Client: The target is an acetyltransferase from Bacillaceae: MNYTIQKMTEEAAREILSWTYPVPYDLYNGEVTEESLQEFAENLYYAIEQEGNLVGFYCTGFVAQVPIGYLFQAYPEGYLDIGLGMRPDLTGQGRGMGFMQFIIDSIETNQPLRLTVAAFNKRANALYEKFGFRKVSAFKNANDVEFFVMTREEGNKPCSG

My starting minibinder is: SEEKREEYYKILRPALGEDLKSAIQQIRAEILNNEDLTEEEKKEEMKELKQALDELPFFRKLF

Here is the predicted structure of the unmutated complex.
Amino acid sequence: MNYTIQKMTEEAAREILSWTYPVPYDLYNGEVTEESLQEFAENLYYAIEQEGNLVGFYCTGFVAQVPIGYLFQAYPEGYLDIGLGMRPDLTGQGRGMGFMQFIIDSIETNQPLRLTVAAFNKRANALYEKFGFRKVSAFKNANDVEFFVMTREEGNKPCSG
Amino acid sequence: SEEKREEYYKILRPALGEDLKSAIQQIRAEILNNEDLTEEEKKEEMKELKQALDELPFFRKLF
Repeated sequence: MNYTIQKMTEEAAREILSWTYPVPYDLYNGEVTEESLQEFAENLYYAIEQEGNLVGFYCTGFVAQVPIGYLFQAYPEGYLDIGLGMRPDLTGQGRGMGFMQFIIDSIETNQPLRLTVAAFNKRANALYEKFGFRKVSAFKNANDVEFFVMTREEGNKPCSG
Repeated sequence: SEEKREEYYKILRPALGEDLKSAIQQIRAEILNNEDLTEEEKKEEMKELKQALDELPFFRKLF
């Protein structure tokens, strides 16, 4: 009940793209450019607020895939990819369960879910496993950072439906 | 070489979705099937392709 979804405005996108994560999570730092703003505007990104404050985002579709994974056939058809991020100062404070539950509950799809996560991000990996995601493949980027591709069984459908 | 990385980046940066997938696979195939390259040269060009992919402004950065 604490989180709400808002349209991804340009102002929210600029703020998200300006977020700075501590090492080694600086891999997740963005940059405000015409291209990045256009990506937020043209794709399925959703701003997440708590008590009127921007606290995170999620996205769905091919924009949630890591492009180097295509070299490893990491993304077979049949899944809805999701990506998410929480404001840096809020990470590591026990908010992950509620945040992830809110995102899962917000997604309406008949497809099973998929996500990609850096292997070094142990907290995120553990969180995703608690939500039923299991590693199905892995690949490395050009700097030997390993990524896990994880899928969740049964999709995100209501139990009755 | 760095020139190859910049060449791949210029091709890949504007591509989205299925176009990006297609461009990546085409470049990969061109490298691996190039009979003018030694195996070591193919490895080097694949490394430059991977680096270019890692430099794209988004999705290398999702969780």

What is the site like?

Consultant: The binder's second and third helices cover a largely hydrophobic helical patch, the target's P67, I68, Y70 and L71, while its tail reaches toward the target's F57, L84 and G85. Every structure and binding effect here comes from computation, not experiment.

Client: What do G17A and M46L do to affinity?

Consultant: They reduce predicted affinity. A17 rests against target F62, which glycine only grazes, but L46 loses methionine's contact with target L71. That loss may outweigh the gain.

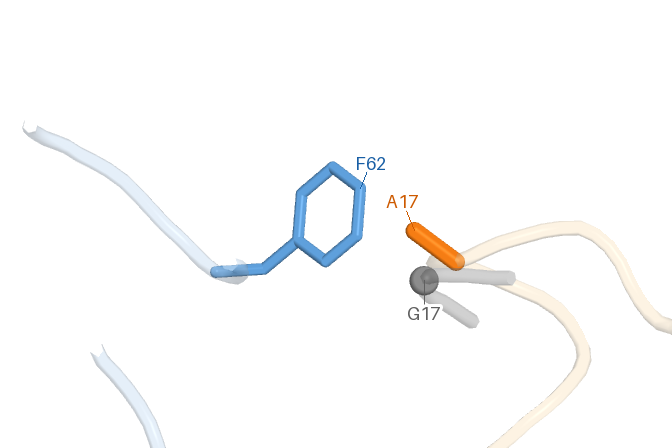
G17A near target F62, with the old side chain gray, the new one orange and target residues blue. Here and below, any dashes link polar atoms that lie close in one sampled model; only those that persist from model to model count as bonds in the text.

Client: If the baseline, our best design so far, acquires L53Q and R60M, which way does binding move?

Consultant: Sharply downward, the predictions say, with no reliable pose to inspect. In the baseline, L53 sits against target I68 and L71, while R60 only skims the target. Polar glutamine plausibly suits that greasy patch poorly, though neither mutation is tested alone.

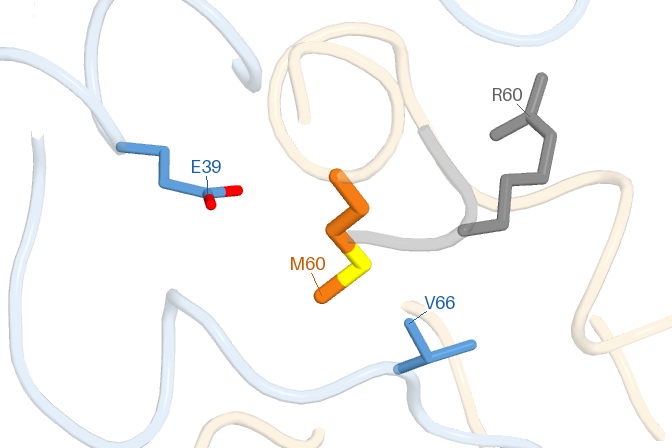
R60M with target E39 and V66, the variant overlaid on the earlier pose.

Client: Is the binder worse after K50T and L53R?

Consultant: Yes, it is predicted to bind far worse, again without a trustworthy pose. Both original side chains lie against target I68 and L71. Threonine lacks lysine's reach, and arginine brings charge to a hydrophobic spot, so either could be responsible.

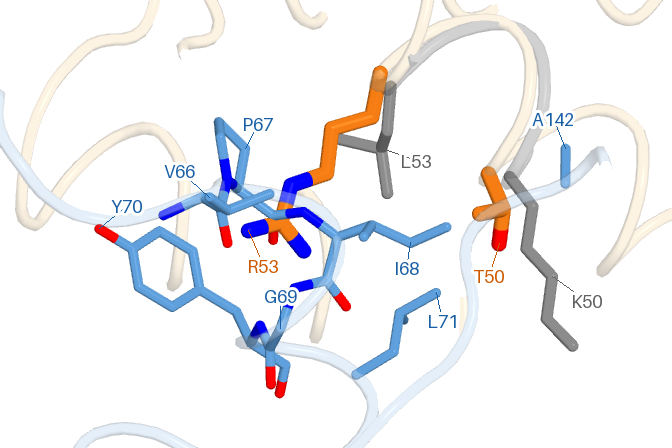
K50T and L53R with target P67, I68, Y70 and L71, the variant overlaid on the earlier pose.

Client: Would swapping in F59I and K61R improve our hit?

Consultant: No, it is predicted to be a lateral change, so the baseline stays. I59 gives up phenylalanine's packing against target Y45. R61 forms a salt bridge with target E39, whereas lysine merely brushes target Y28. The effects may cancel.

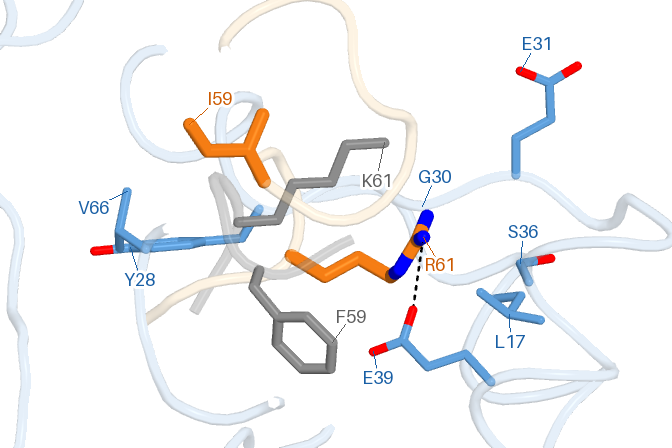
K61R and F59I with target L17, Y28 and E39.

Client: What do R28E and K61A do to affinity?

Consultant: They raise predicted affinity greatly, and this becomes the baseline. E28 has less contact with target L71 than arginine does, but the pose shifts. A61 nestles against target L115 and Y128, and its backbone hydrogen-bonds to target Y28 and the backbone of T116. Binder R13 also gains a salt bridge to target E39. A small residue may let the tail settle closer, though the mutations share the credit.

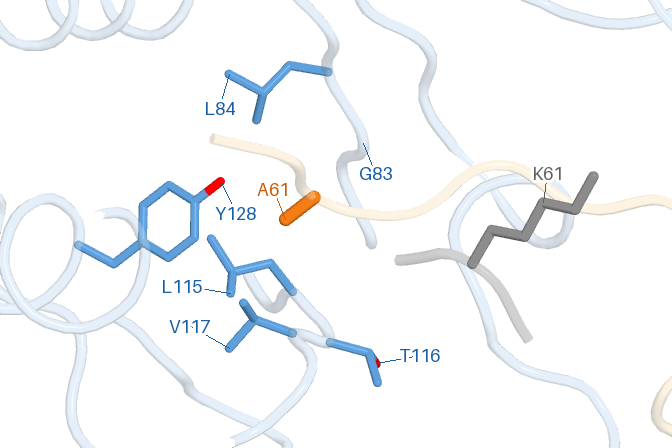
K61A with target L115, T116 and Y128, the old binder overlaid on the new pose.

Client: Suppose the baseline acquires K50M and F63R. Where does binding go?

Consultant: Downward, most likely. M50 keeps target I68 but trades L71 for F72 and A142. In this pose, F63 fills a hydrophobic pocket including target L84, M86, F99 and L127. R63 gives that up, and its backbone hydrogen bond moves from target N121 to Y128. The lost packing may be the cost here.

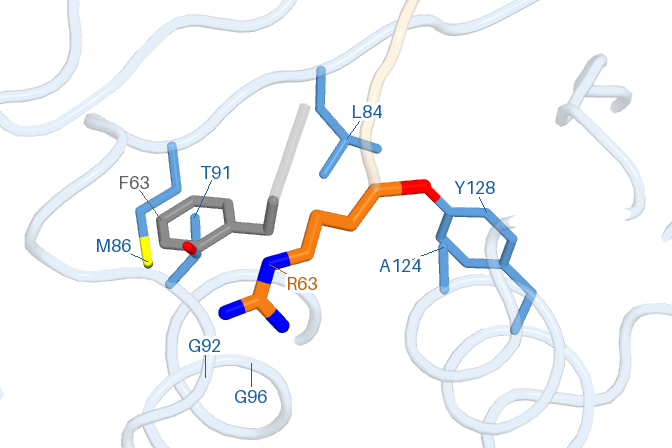
F63R with target L84, M86, A124 and Y128, the old binder overlaid on the new pose.

Client: Do L16V and G17A make a worse binder?

Consultant: Yes, it is expected to bind worse. A17 again meets target F62, but the shorter V16 loses leucine's hold on that ring. The hydrogen bond from binder A61 to target Y28 also disappears.

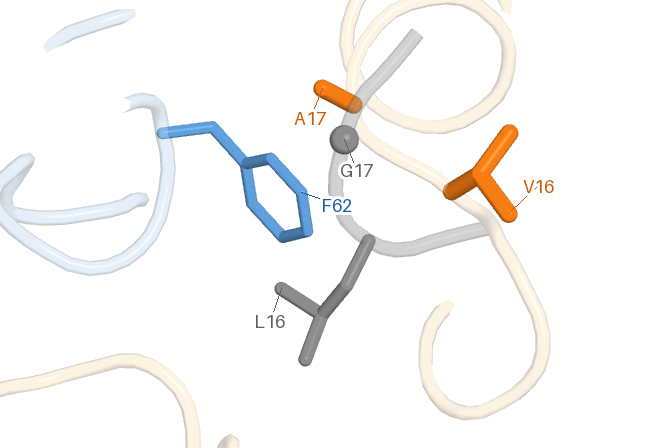
G17A and L16V beside target F62.

Client: Would a variant with G17R and A61K be an improvement?

Consultant: No, it is a large predicted setback. R17 packs against target F62 and pairs with target E42. However, K61 merely leans on target Y28, losing alanine's backbone hydrogen bonds and its packing with target L115 and Y128. That fits a preference for a small residue at 61, though no variant replacing G17 has helped either.

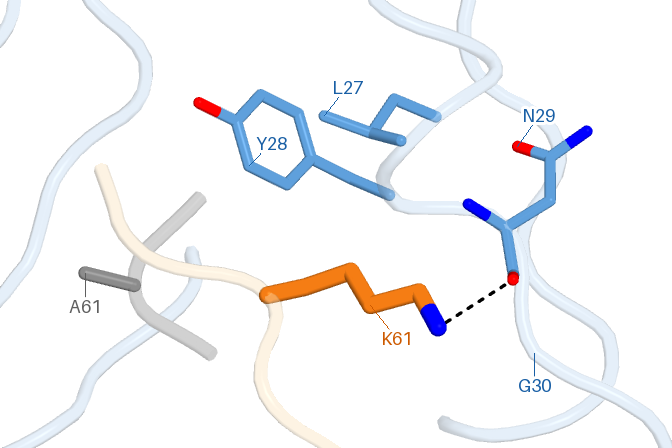
A61K with target L27, Y28 and G30, the old binder overlaid on the new pose.

Client: How do R13K and R60Y affect affinity?

Consultant: They lower it in the model. K13 keeps the salt bridge to target E35 but drops the one to E39, perhaps because lysine's tip is less suited to bridging than arginine's broad one. Y60 leaves target Y28 for V66 and F147, and binder E18 ends up near the like-charged target E77.

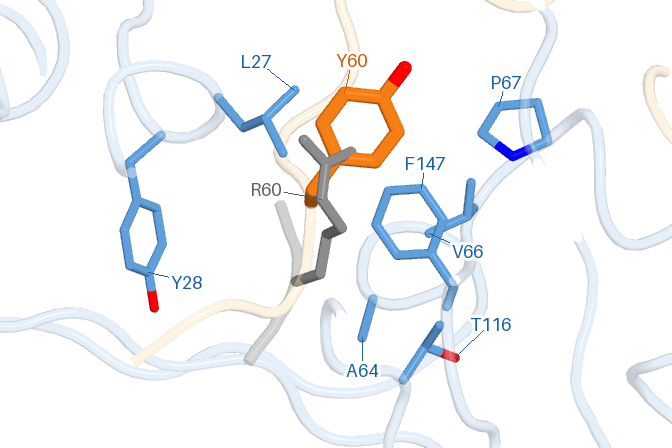
R60Y with target Y28, V66 and F147.

Client: With Q51W and D54N, which direction does binding take?

Consultant: Downward, by prediction. W51 lies against target A142 and N143, which glutamine hardly reaches. N54 keeps aspartate's hydrogen bond to the target's A142 backbone and adds bonds to N141 and N143. Those gains don't explain the decline, but losses elsewhere might, including binder R13's salt bridge to target E39.

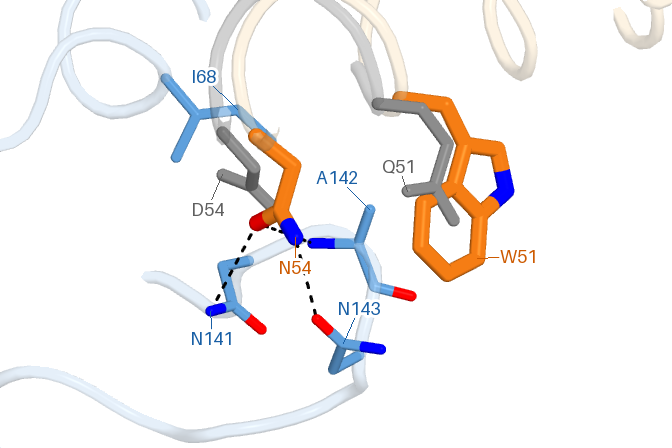
D54N and Q51W with target N141, A142 and N143.

Client: Is the binder worse with L20M and D54L?

Consultant: Yes, modelled binding is weaker. L20 packs against target P67 and Y70, whereas M20 only grazes P67. L54 touches target A142 and N143, but its hydrocarbon side chain cannot reproduce aspartate's hydrogen bond. Both losses could contribute.

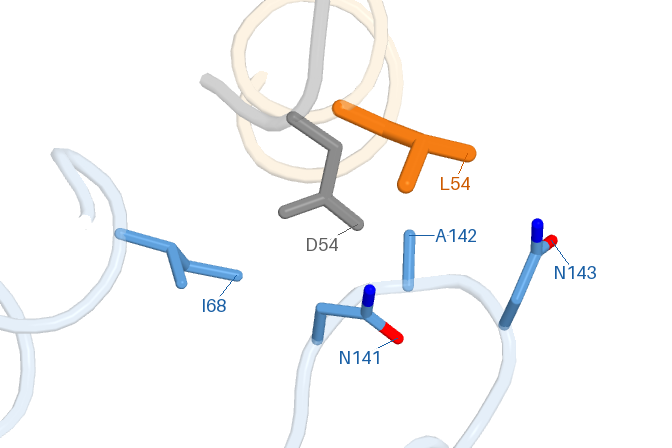
D54L with target I68, N141, A142 and N143.

Client: Would switching to L53I and F58Y improve the hit?

Consultant: Yes, it is a predicted improvement and our new baseline. I53 retains leucine's contacts with target P67, I68 and L71, while Y58 keeps target P67 but releases V66. The pose shifts, bringing binder L16 onto target E35, E18 onto target F62 and I24 onto target P67. The benefit may lie in that overall fit.

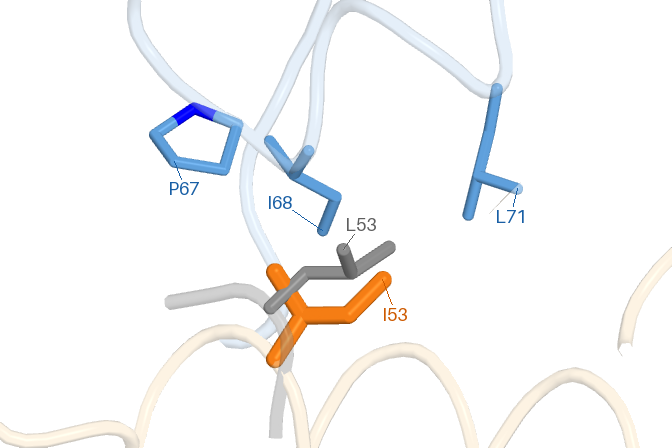
L53I with target P67, I68 and L71.

Client: What happens to affinity with K10E and F63R?

Consultant: Predicted affinity rises, and both mutations are carried forward. Position 10, in the first helix, makes no lasting target contact either way. R63 preserves phenylalanine's packing with target L84 and G85 and its backbone bond to Y128, and adds target Y21 and Y28, whose rings suit arginine's flat, charged tip. Unlike in the earlier F63R round, F63 has already left most of its pocket, so there may be less to lose. K10E could also contribute.

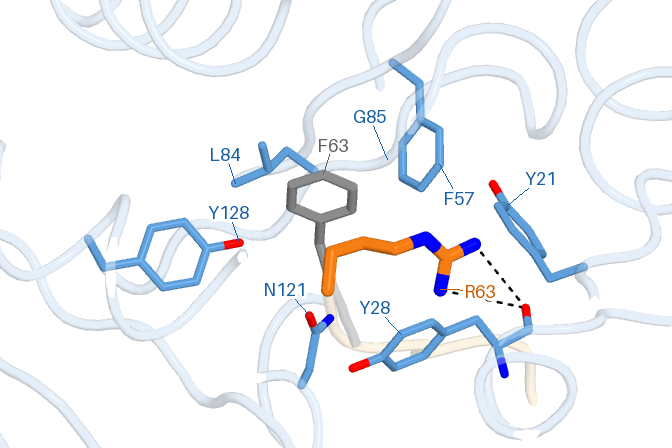
F63R with target Y21, Y28, L84, G85 and Y128.

Client: If the baseline takes on E18D and I24V, how does binding move?

Consultant: Downward, most likely. D18 still touches target F62, but the smaller V24 loses target P67 while keeping Y70 and L71. Binder R60 also loses its hydrogen bonds to target E39 and the F62 backbone, suggesting that the disturbance reaches the tail.

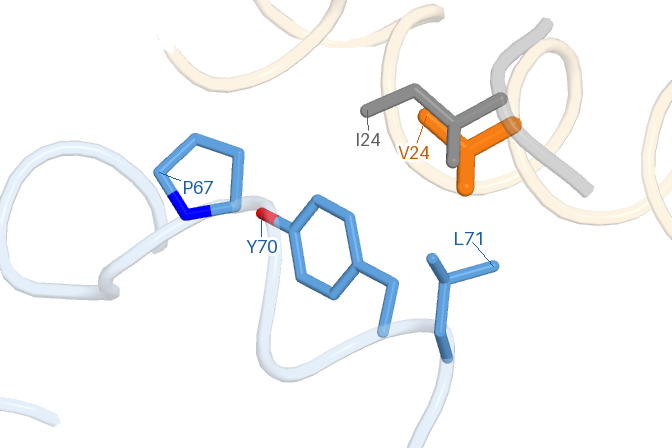
I24V with target P67, Y70 and L71.

Client: Do L49F and D54E leave us with a worse binder?

Consultant: Yes, computed binding is much worse. F49, like leucine, scarcely reaches target L71. The longer E54 hydrogen-bonds to target N141 instead of the A142 backbone, and binder R60 loses the same bonds as last round. Aspartate's length may fit this loop better, though L49F could share the blame.

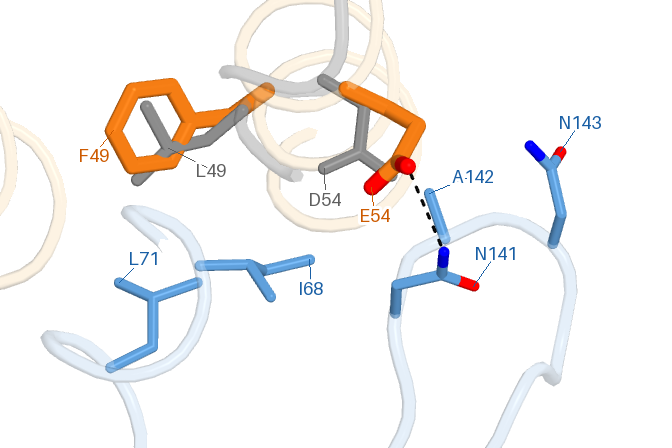
D54E and L49F with target L71, N141 and A142.

Client: Would trading the baseline for R13M and L62H help?

Consultant: No, it looks like a sideways move in the predictions, so neither is kept. M13 packs against target E35, which arginine now only skims. H62 occupies leucine's place against target Y28, V66 and F147, suggesting some tolerance there.

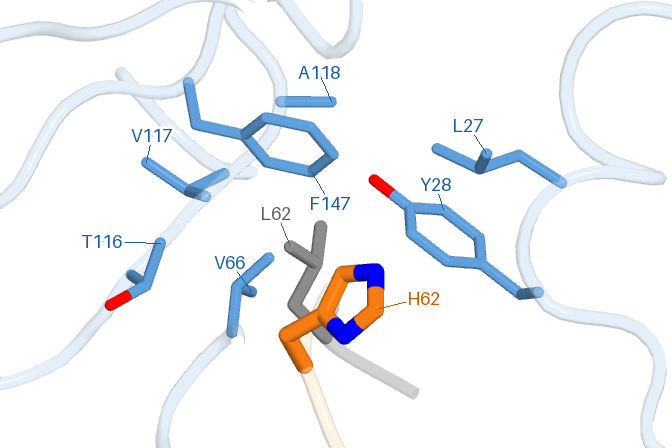
L62H with target Y28, V66 and F147.

Client: What do I53V and F59Y do to affinity?

Consultant: They reduce predicted affinity. V53 keeps target P67 and I68 but falls short of L71. Y59 retains phenylalanine's contacts, including target L17, F40, Y45 and F57, with no new hydrogen bond for its hydroxyl. Lost packing at 53 or an unpartnered polar group at 59 could be the cause.

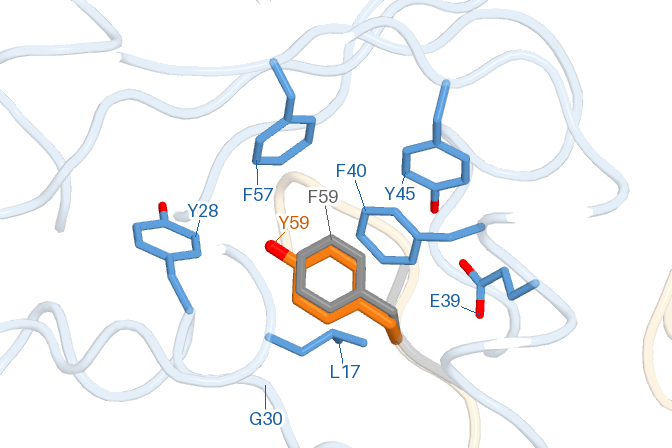
F59Y with target L17, F40, Y45 and F57.

Client: Which design is best overall?

Consultant: The one carrying K10E, R28E, L53I, F58Y, K61A and F63R. It has a confidently modelled interface and is predicted to bind far better than the start: SEEKREEYYEILRPALGEDLKSAIQQIEAEILNNEDLTEEEKKEEMKELKQAIDELPYFRALR

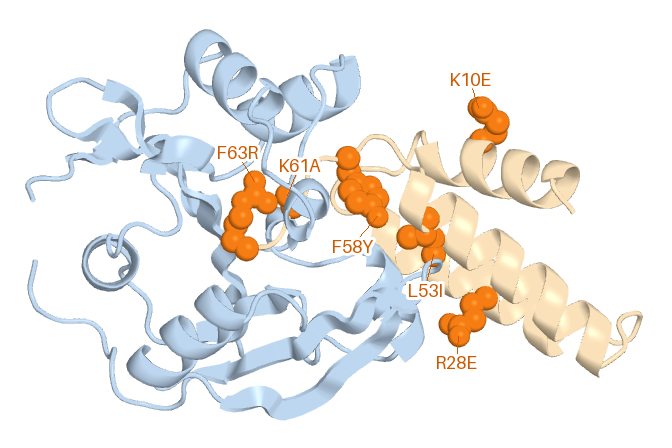
The final complex, with the target pale blue, the binder pale orange and side chains differing from the start as orange spheres.

Client: So what does this target want from a binder?

Consultant: The predictions favor hydrophobic coverage of target P67, I68, Y70 and L71, supplied by binder L20, I24, M46, I53 and the stem of K50. They also favor short, acidic D54 bonding to the target's A142 backbone.

In the binder's tail, they favor phenylalanine at 59 among the target's aromatic rings, arginine at 60 bonding to target Y70 and the F62 backbone, and leucine or histidine at 62. Small alanine is preferred at 61, although it has no steady contact in the final pose. Arginine at 63 suits target Y21 and Y28, depending on the pose.

Avoid polar residues at 53, valine at 24 or 53, and replacing G17 or D54. Because the mutations come in pairs, these individual preferences remain inferences, and an added contact is worth weighing against whatever the rest of the interface loses.